Scientist: The target is a DUF2470 domain-containing protein from a Gammaproteobacteria bacterium: MKKLSEDDKDGIIEHMNSDHPDAVLLYLRHYAKLPLSESGVIVDVEENEIKVKATIRNKNSGELKNAMVVIPLIRRVETIKEAEHVMVEMFLAAKKALEV

The starting nanobody, numbered sequentially along its chain, is: EVQLVESGGGLVQAGGSLGLSCSASGLISSSSIGGWYRQAPGKQREFVARIIGGDVTRYADTVKGRFTISRDNAKNTVYLQMNSLKPEDTAVYYCSSVAGGSEKYWGQGTLVTVSS

Folding the sequences together gives this model.
Amino acid sequence: MKKLSEDDKDGIIEHMNSDHPDAVLLYLRHYAKLPLSESGVIVDVEENEIKVKATIRNKNSGELKNAMVVIPLIRRVETIKEAEHVMVEMFLAAKKALEV
Amino acid sequence: EVQLVESGGGLVQAGGSLGLSCSASGLISSSSIGGWYRQAPGKQREFVARIIGGDVTRYADTVKGRFTISRDNAKNTVYLQMNSLKPEDTAVYYCSSVAGGSEKYWGQGTLVTVSS
């Protein structure tokens, strides 16, 4: 059974954080149900989930705080290509669901 | 030109400590990811540590509690502090970074030899 190498994870993380911070934000808002998220940084990628350091506004105080959020992938990925496909699919679904 | 330059390798006794540094220039100096890998003779290159931004770290299980990765973003330098060294830590240590749409970059390596 193939697994993502640490090299693969490095590439996925940098690409998403650098080129697609908007997608990371939508994952937080839609899949993690954190509508007050203002930004997120992917810090780990596993075959069935990603871990995101989220910056979230407290609705009562207005204060920003960081939280570590686990977001399940909609299906297991074992290669960079599978990860790219799943992450694009999740982005488009989140975009549609949030009407953005 | 894109360049990663390691320094700090050498010979050290088991139980000792050694600090490595990696200076980045060009395109990769703006990367949010710094990493260290190592390759022992006859082995595949293996992951040692990663730092994202200045504060989120991950370590291989074999080095947890003994090695610390850190970063000085102002100097574009990533560090690896290695404590409680063991002979099995003997390897060429490579710093790594990712830039230009996921392209991986490597330094030339610095040799660390841990004698018993």

Colleague: All structures and effects here are predicted, and none rests on binding measurements.

Scientist: In the binder, CDR2's Arg58 forms salt bridges with target Glu6 and Asp44, and CDR3's Ser102 hydrogen-bonds to target Gly11's backbone. Is R58K/S102Q going to bind worse?

Colleague: No, it is predicted to bind better, and becomes the parent. Lys58 adds a salt bridge to target Glu46, though like-charged Lys9 stays close. Gln102 rests against target Gly11 and His15 and hydrogen-bonds to Glu84. Either mutation could be responsible.

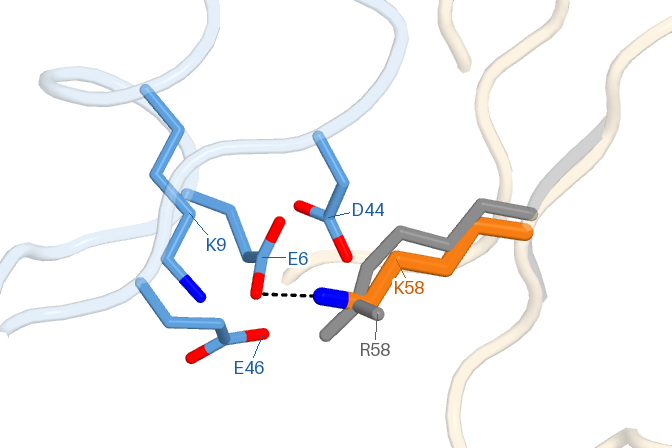
R58K beside target Glu6, Lys9, Asp44 and Glu46, with the old side chain gray, the new orange and the target blue. Each close-up shows one of several predicted models, with close polar atoms joined by dashes; a bond that most other predictions lack is treated as absent in the text.

Scientist: CDR1's Ser31 hydrogen-bonds to target Glu14, Ile33 contacts target Asp10, Ile13 and Glu14, and CDR2's Asp55 pairs with target Lys53. What should S31R/I33Y/D55R/Q102I do?

Colleague: It is expected to diminish binding greatly, and no reliable complex emerges. Tyrosine may crowd the target helix, or Arg55 may repel target Lys53.

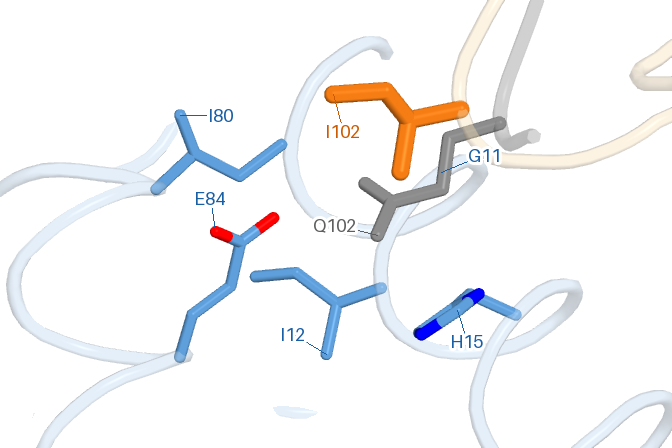
Q102I near target Gly11, His15 and Glu84.

Scientist: Is S31F, giving up that hydrogen bond to target Glu14, tighter or looser than the parent?

Colleague: Neither; predicted affinity is similar, so the parent stays. Phe31 finds no stable partner, while the binder's Gly100 backbone bonds to Glu14, perhaps compensating.

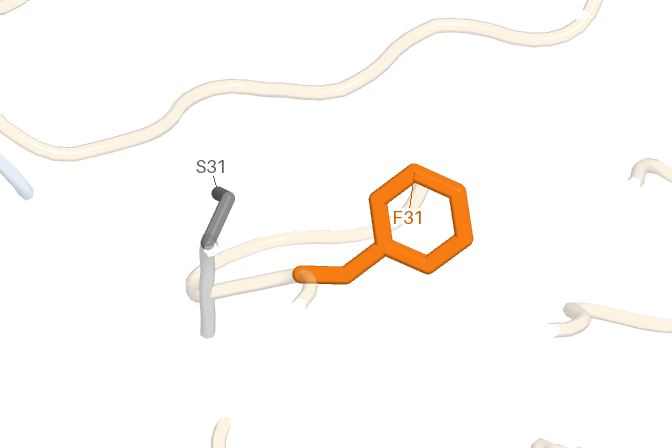
S31F, with the old binder overlaid on the new pose and no target residue close enough to draw.

Scientist: CDR2's Val56 lies against target Val43, and CDR3's Ala99 has no regular partner. Would you expect V56I/A99Q to help?

Colleague: Yes, it should help, and we carry it forward. The larger Ile56 reaches both Val43 and Lys53 on the target's strands, while Gln99 only grazes Glu14. Broader packing may contribute, although binder Ser32 loses its bond to Glu14 and Ile52 leaves target Ile13.

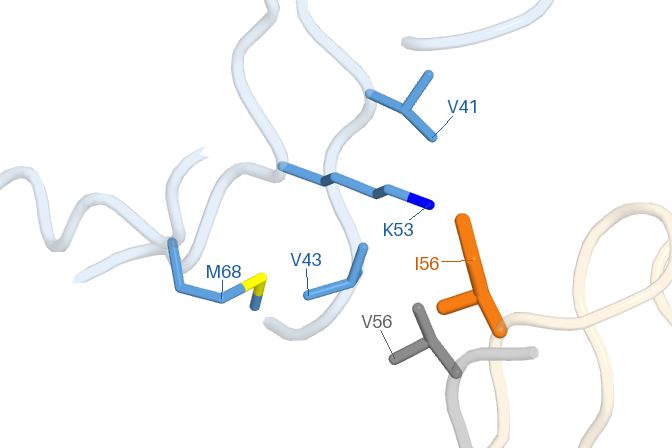
V56I near target Val41, Val43 and Lys53.

Scientist: In CDR2, Arg50 pairs with target Glu6 and Asp10, and Ile52 touches target Val43. Would R50T/I52D bind less well?

Colleague: Yes, far less well in the prediction, with no dependable docking. Removing a positive charge and adding a negative one probably suits this acidic surface poorly.

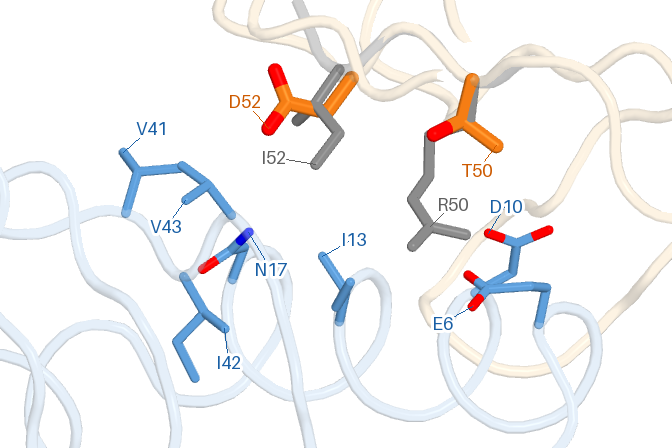
R50T/I52D overlaid on the parent's pose, near target Glu6, Asp10, Ile13 and Val43.

Scientist: Ser31 now just brushes target Ser18. Could S31F give this parent a tighter hold?

Colleague: No, the modelled hold is looser. The ring only skims target Glu14 and Val41, and the binder's framework Tyr37 loses its hydrogen bond to target Asp7's backbone. The ring may be poorly seated here.

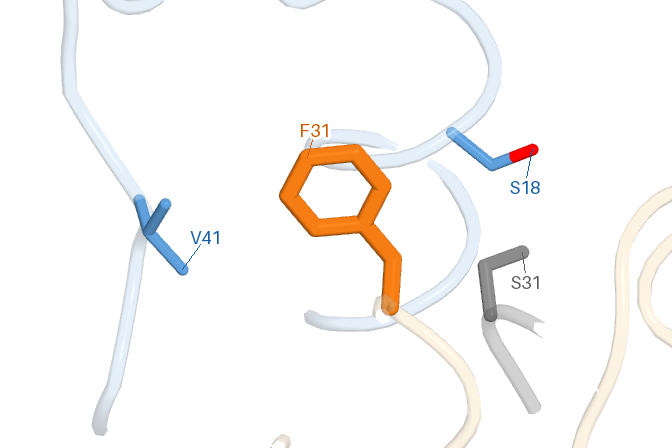
S31F near target Ser18 and Val41.

Scientist: Asp55 pairs with target Lys53, and CDR3's Val98 sits against target Asp10 and Glu14. Is D55N/V98L going to bind worse?

Colleague: Yes, it is predicted to be worse. Neutral Asn55 loses the salt bridge, and Leu98 gains no partners. Tyr37's bond to target Asp7 and Gln102's packing also disappear, so lost charge or added bulk could be responsible.

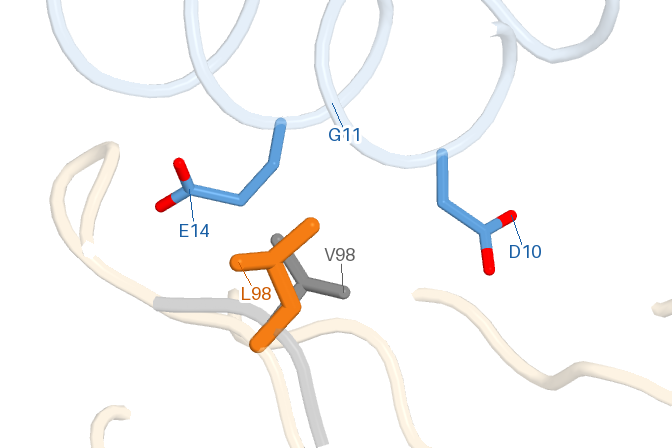
V98L beside target Asp10, Gly11 and Glu14.

Scientist: Lys58 pairs with target Glu6, Asp44 and Glu46. What is the expected effect of reverting it with K58R?

Colleague: It is expected to diminish binding. Arginine loses the Glu46 bridge and the packing against Asp44, and Tyr37's bond to target Asp7 goes. The charge is unchanged, so lysine's shape apparently fits this acidic cluster better.

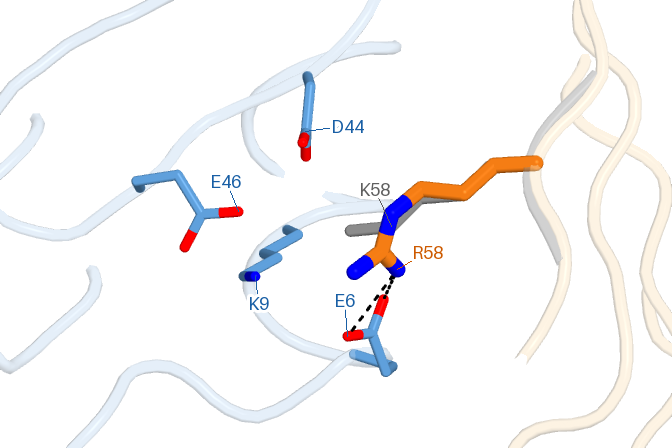
K58R among target Glu6, Lys9, Asp44 and Glu46.

Scientist: Ile33 meets target Asp10, Ile13 and Glu14. Is I33V tighter or looser?

Colleague: Tighter, by prediction, making it the new parent. Valine keeps the same partners, and binder Ile52 regains contact with target Ile13. Removing a carbon may let the surfaces settle closer.

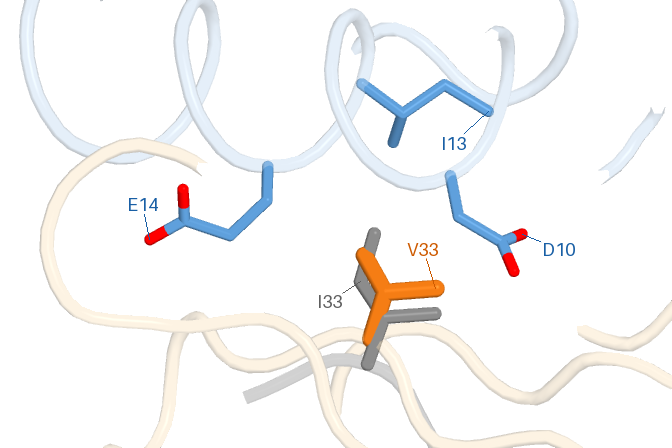
I33V against target Asp10, Ile13 and Glu14.

Scientist: CDR2's Gly54 has no lasting contact, and CDR3's Lys104 forms salt bridges with target Asp7 and Asp10. Would you expect G54F/K104R to help?

Colleague: No, predicted engagement seems unaffected, and the parent stays. Phe54 finds no partner. Arg104 keeps the bridges and adds a bond to Asp7's backbone, without evident benefit.

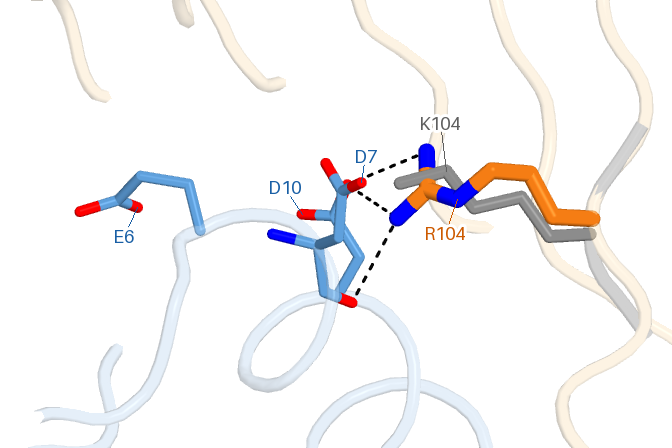
K104R near target Glu6, Asp7 and Asp10.

Scientist: Ser31 now rests on target Ser18, with Lys104 still at the aspartates. Would S31F/K104R bind less well?

Colleague: Yes, much less well in the model. Phe31 lies against target Asn17 and Val41, Arg104 makes no salt bridges, and Gln102 loses its bond to target Glu84. Together, the mutations may shift the binder off its preferred position.

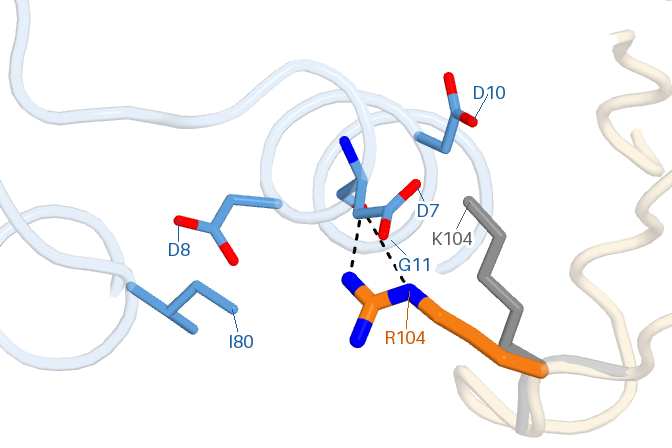
K104R near target Asp7, Asp8, Asp10 and Gly11.

Scientist: Val98 and Lys104 both meet target Asp10. Could V98L/K104F tighten the hold?

Colleague: No, a far looser hold is predicted, with no trustworthy arrangement. Phenylalanine cannot pair with aspartates, a likely cost, though Leu98 may contribute.

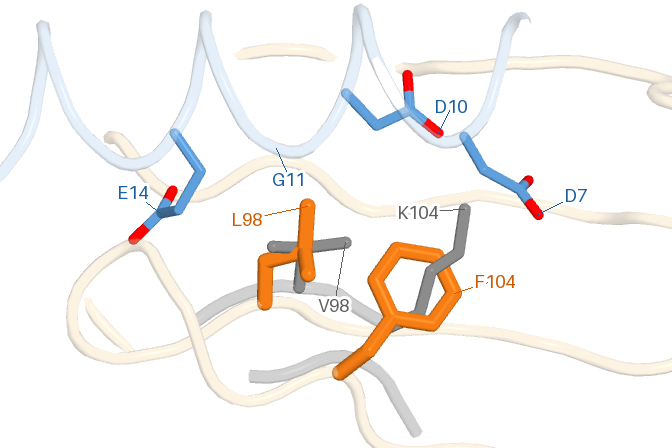
V98L/K104F near target Asp7, Asp10 and Glu14.

Scientist: Gln102 touches target Gly11, Glu14, His15 and Glu84, while neighbouring Glu103 has no steady partner. With Ser31 and Lys104 changed too, is S31F/Q102A/E103T/K104R going to bind worse?

Colleague: Yes, the prediction is worse. Phe31 contacts target Asn17 and Ser18, Thr103 stays unengaged, and Arg104 keeps the salt bridges. Ala102 loses His15 and Glu84, but no single mutation can be blamed.

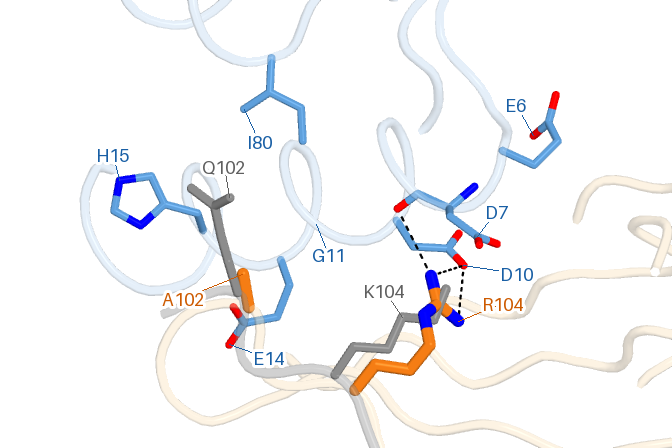
Q102A/K104R near target Asp7, Asp10, Gly11, Glu14 and His15.

Scientist: What should K104R alone do, in place of the lysine bridging target Asp7 and Asp10?

Colleague: It is expected to have little effect, so lysine stays. Arginine keeps the Asp10 bridge and trades the Asp7 bridge for a bond to that residue's backbone. Gln102's bond to target Glu84 goes, at no apparent cost.

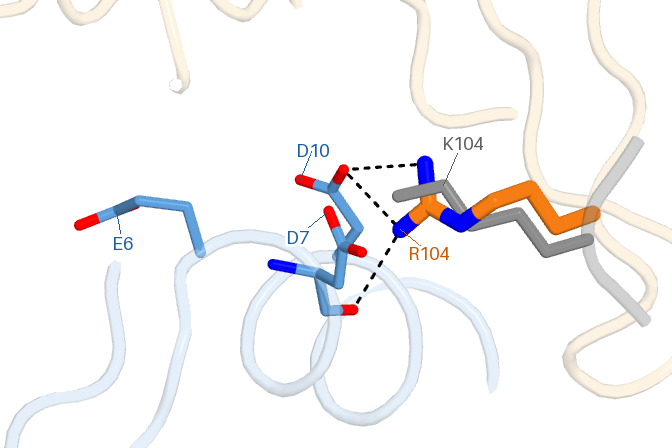
K104R beside target Glu6, Asp7 and Asp10.

Scientist: Arg50 and Ile52 both now touch target Ile13 alongside their earlier partners, while Val98 and Gln102 meet target Glu14. Is R50T/I52D/V98T/Q102N tighter or looser?

Colleague: Far looser, as computed, and no convincing complex forms. As with R50T/I52D earlier, losing the arginine and placing an acid on a hydrophobic patch are plausible causes.

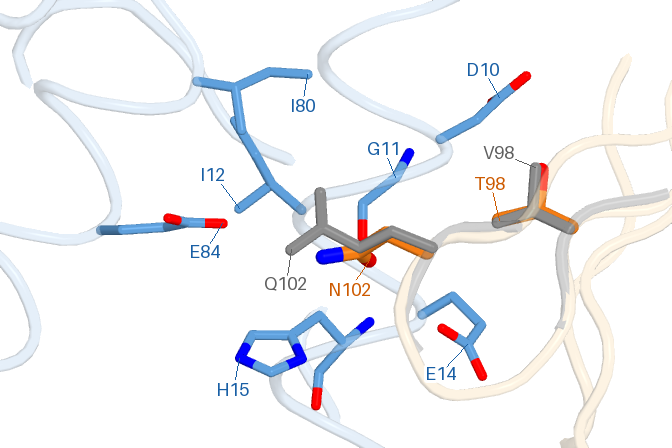
V98T/Q102N overlaid on the parent's pose, near target Asp10, Glu14, His15 and Glu84.

Scientist: Further along CDR2, Asp55 now hardly reaches target Lys53, and Ile56 covers target Val41, Val43 and Lys53. Would you expect R50G/I52P/D55V/I56L to help?

Colleague: No, it should hinder engagement severely; the placement is unreliable. Glycine removes Arg50's salt bridges, and proline may distort the loop. Positions 50 and 52 have only changed together, so their contributions remain entangled.

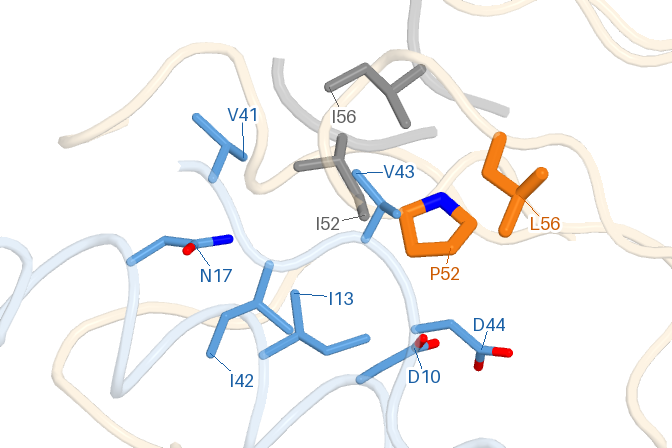
I52P/I56L near target Ile13, Val41 and Val43.

Scientist: CDR2's Gly53 and CDR3's Glu103 lack steady partners, Ser31 touches target Ser18, and Gln102 spans target Gly11, Glu14, His15 and Glu84. Would S31F/G53I/Q102G/E103T bind less well?

Colleague: No, it is predicted to bind far better, and we keep it. Ile53 gains hydrophobic contact with target Val41, and Phe31 lies on target Asn17 and Ser18. Gly102 retains only its backbone bond to Glu14, and Thr103 remains unengaged. S31F and E103T also appeared in a poorer mutant, so Ile53 or Gly102 may matter, but neither is isolated.

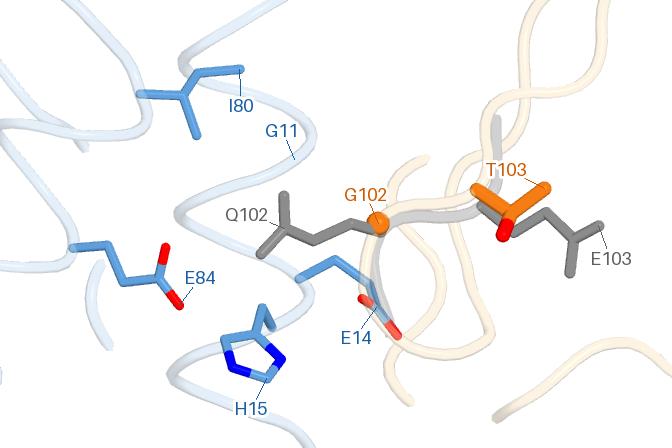
Q102G/E103T near target Gly11, Glu14, His15 and Glu84.

Scientist: Which design is best overall?

Colleague: That last mutant, with a confidently modelled interface and predicted binding far better than the start: EVQLVESGGGLVQAGGSLGLSCSASGLISSFSVGGWYRQAPGKQREFVARIIIGDITKYADTVKGRFTISRDNAKNTVYLQMNSLKPEDTAVYYCSSVQGGGTKYWGQGTLVTVSS

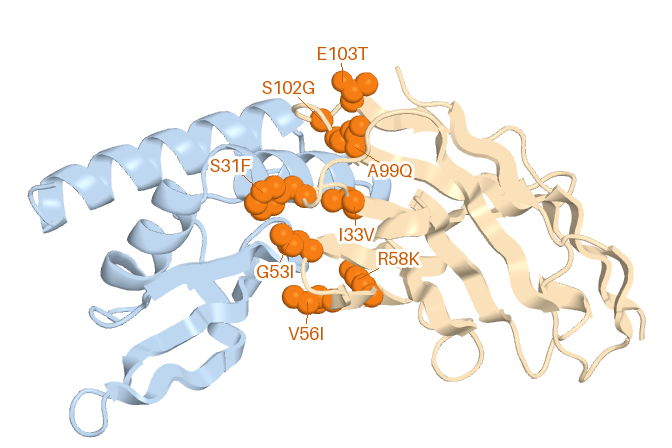
The final complex, with the target pale blue, the binder pale orange and side chains differing from the start as orange spheres.

Scientist: What does this target want from a binder?

Colleague: The predictions favor positive charges facing its acids: Arg50 at target Glu6 and Asp10, Lys58 at Glu6, Asp44 and Glu46, and Lys104 at Asp7 and Asp10. Lysine beats arginine at 58, while either alone serves at 104.

They also favor compact valines at 33 and 98 against the target helix, and isoleucines at 52, 53 and 56 over the patch formed by target Ile13, Val41 and Val43. The binder's framework Tyr37 and Phe47 meet target Glu6, and the backbone of its glycines 100 to 102 hydrogen-bonds to target Glu14.

Phe31 appears to depend on context, never helping alone and faring badly with Arg104. The predictions argue against replacing Arg50 and Ile52 together or removing the charge at 104, and suggest caution with added bulk at 33 and 98, though all those changes came only in combinations.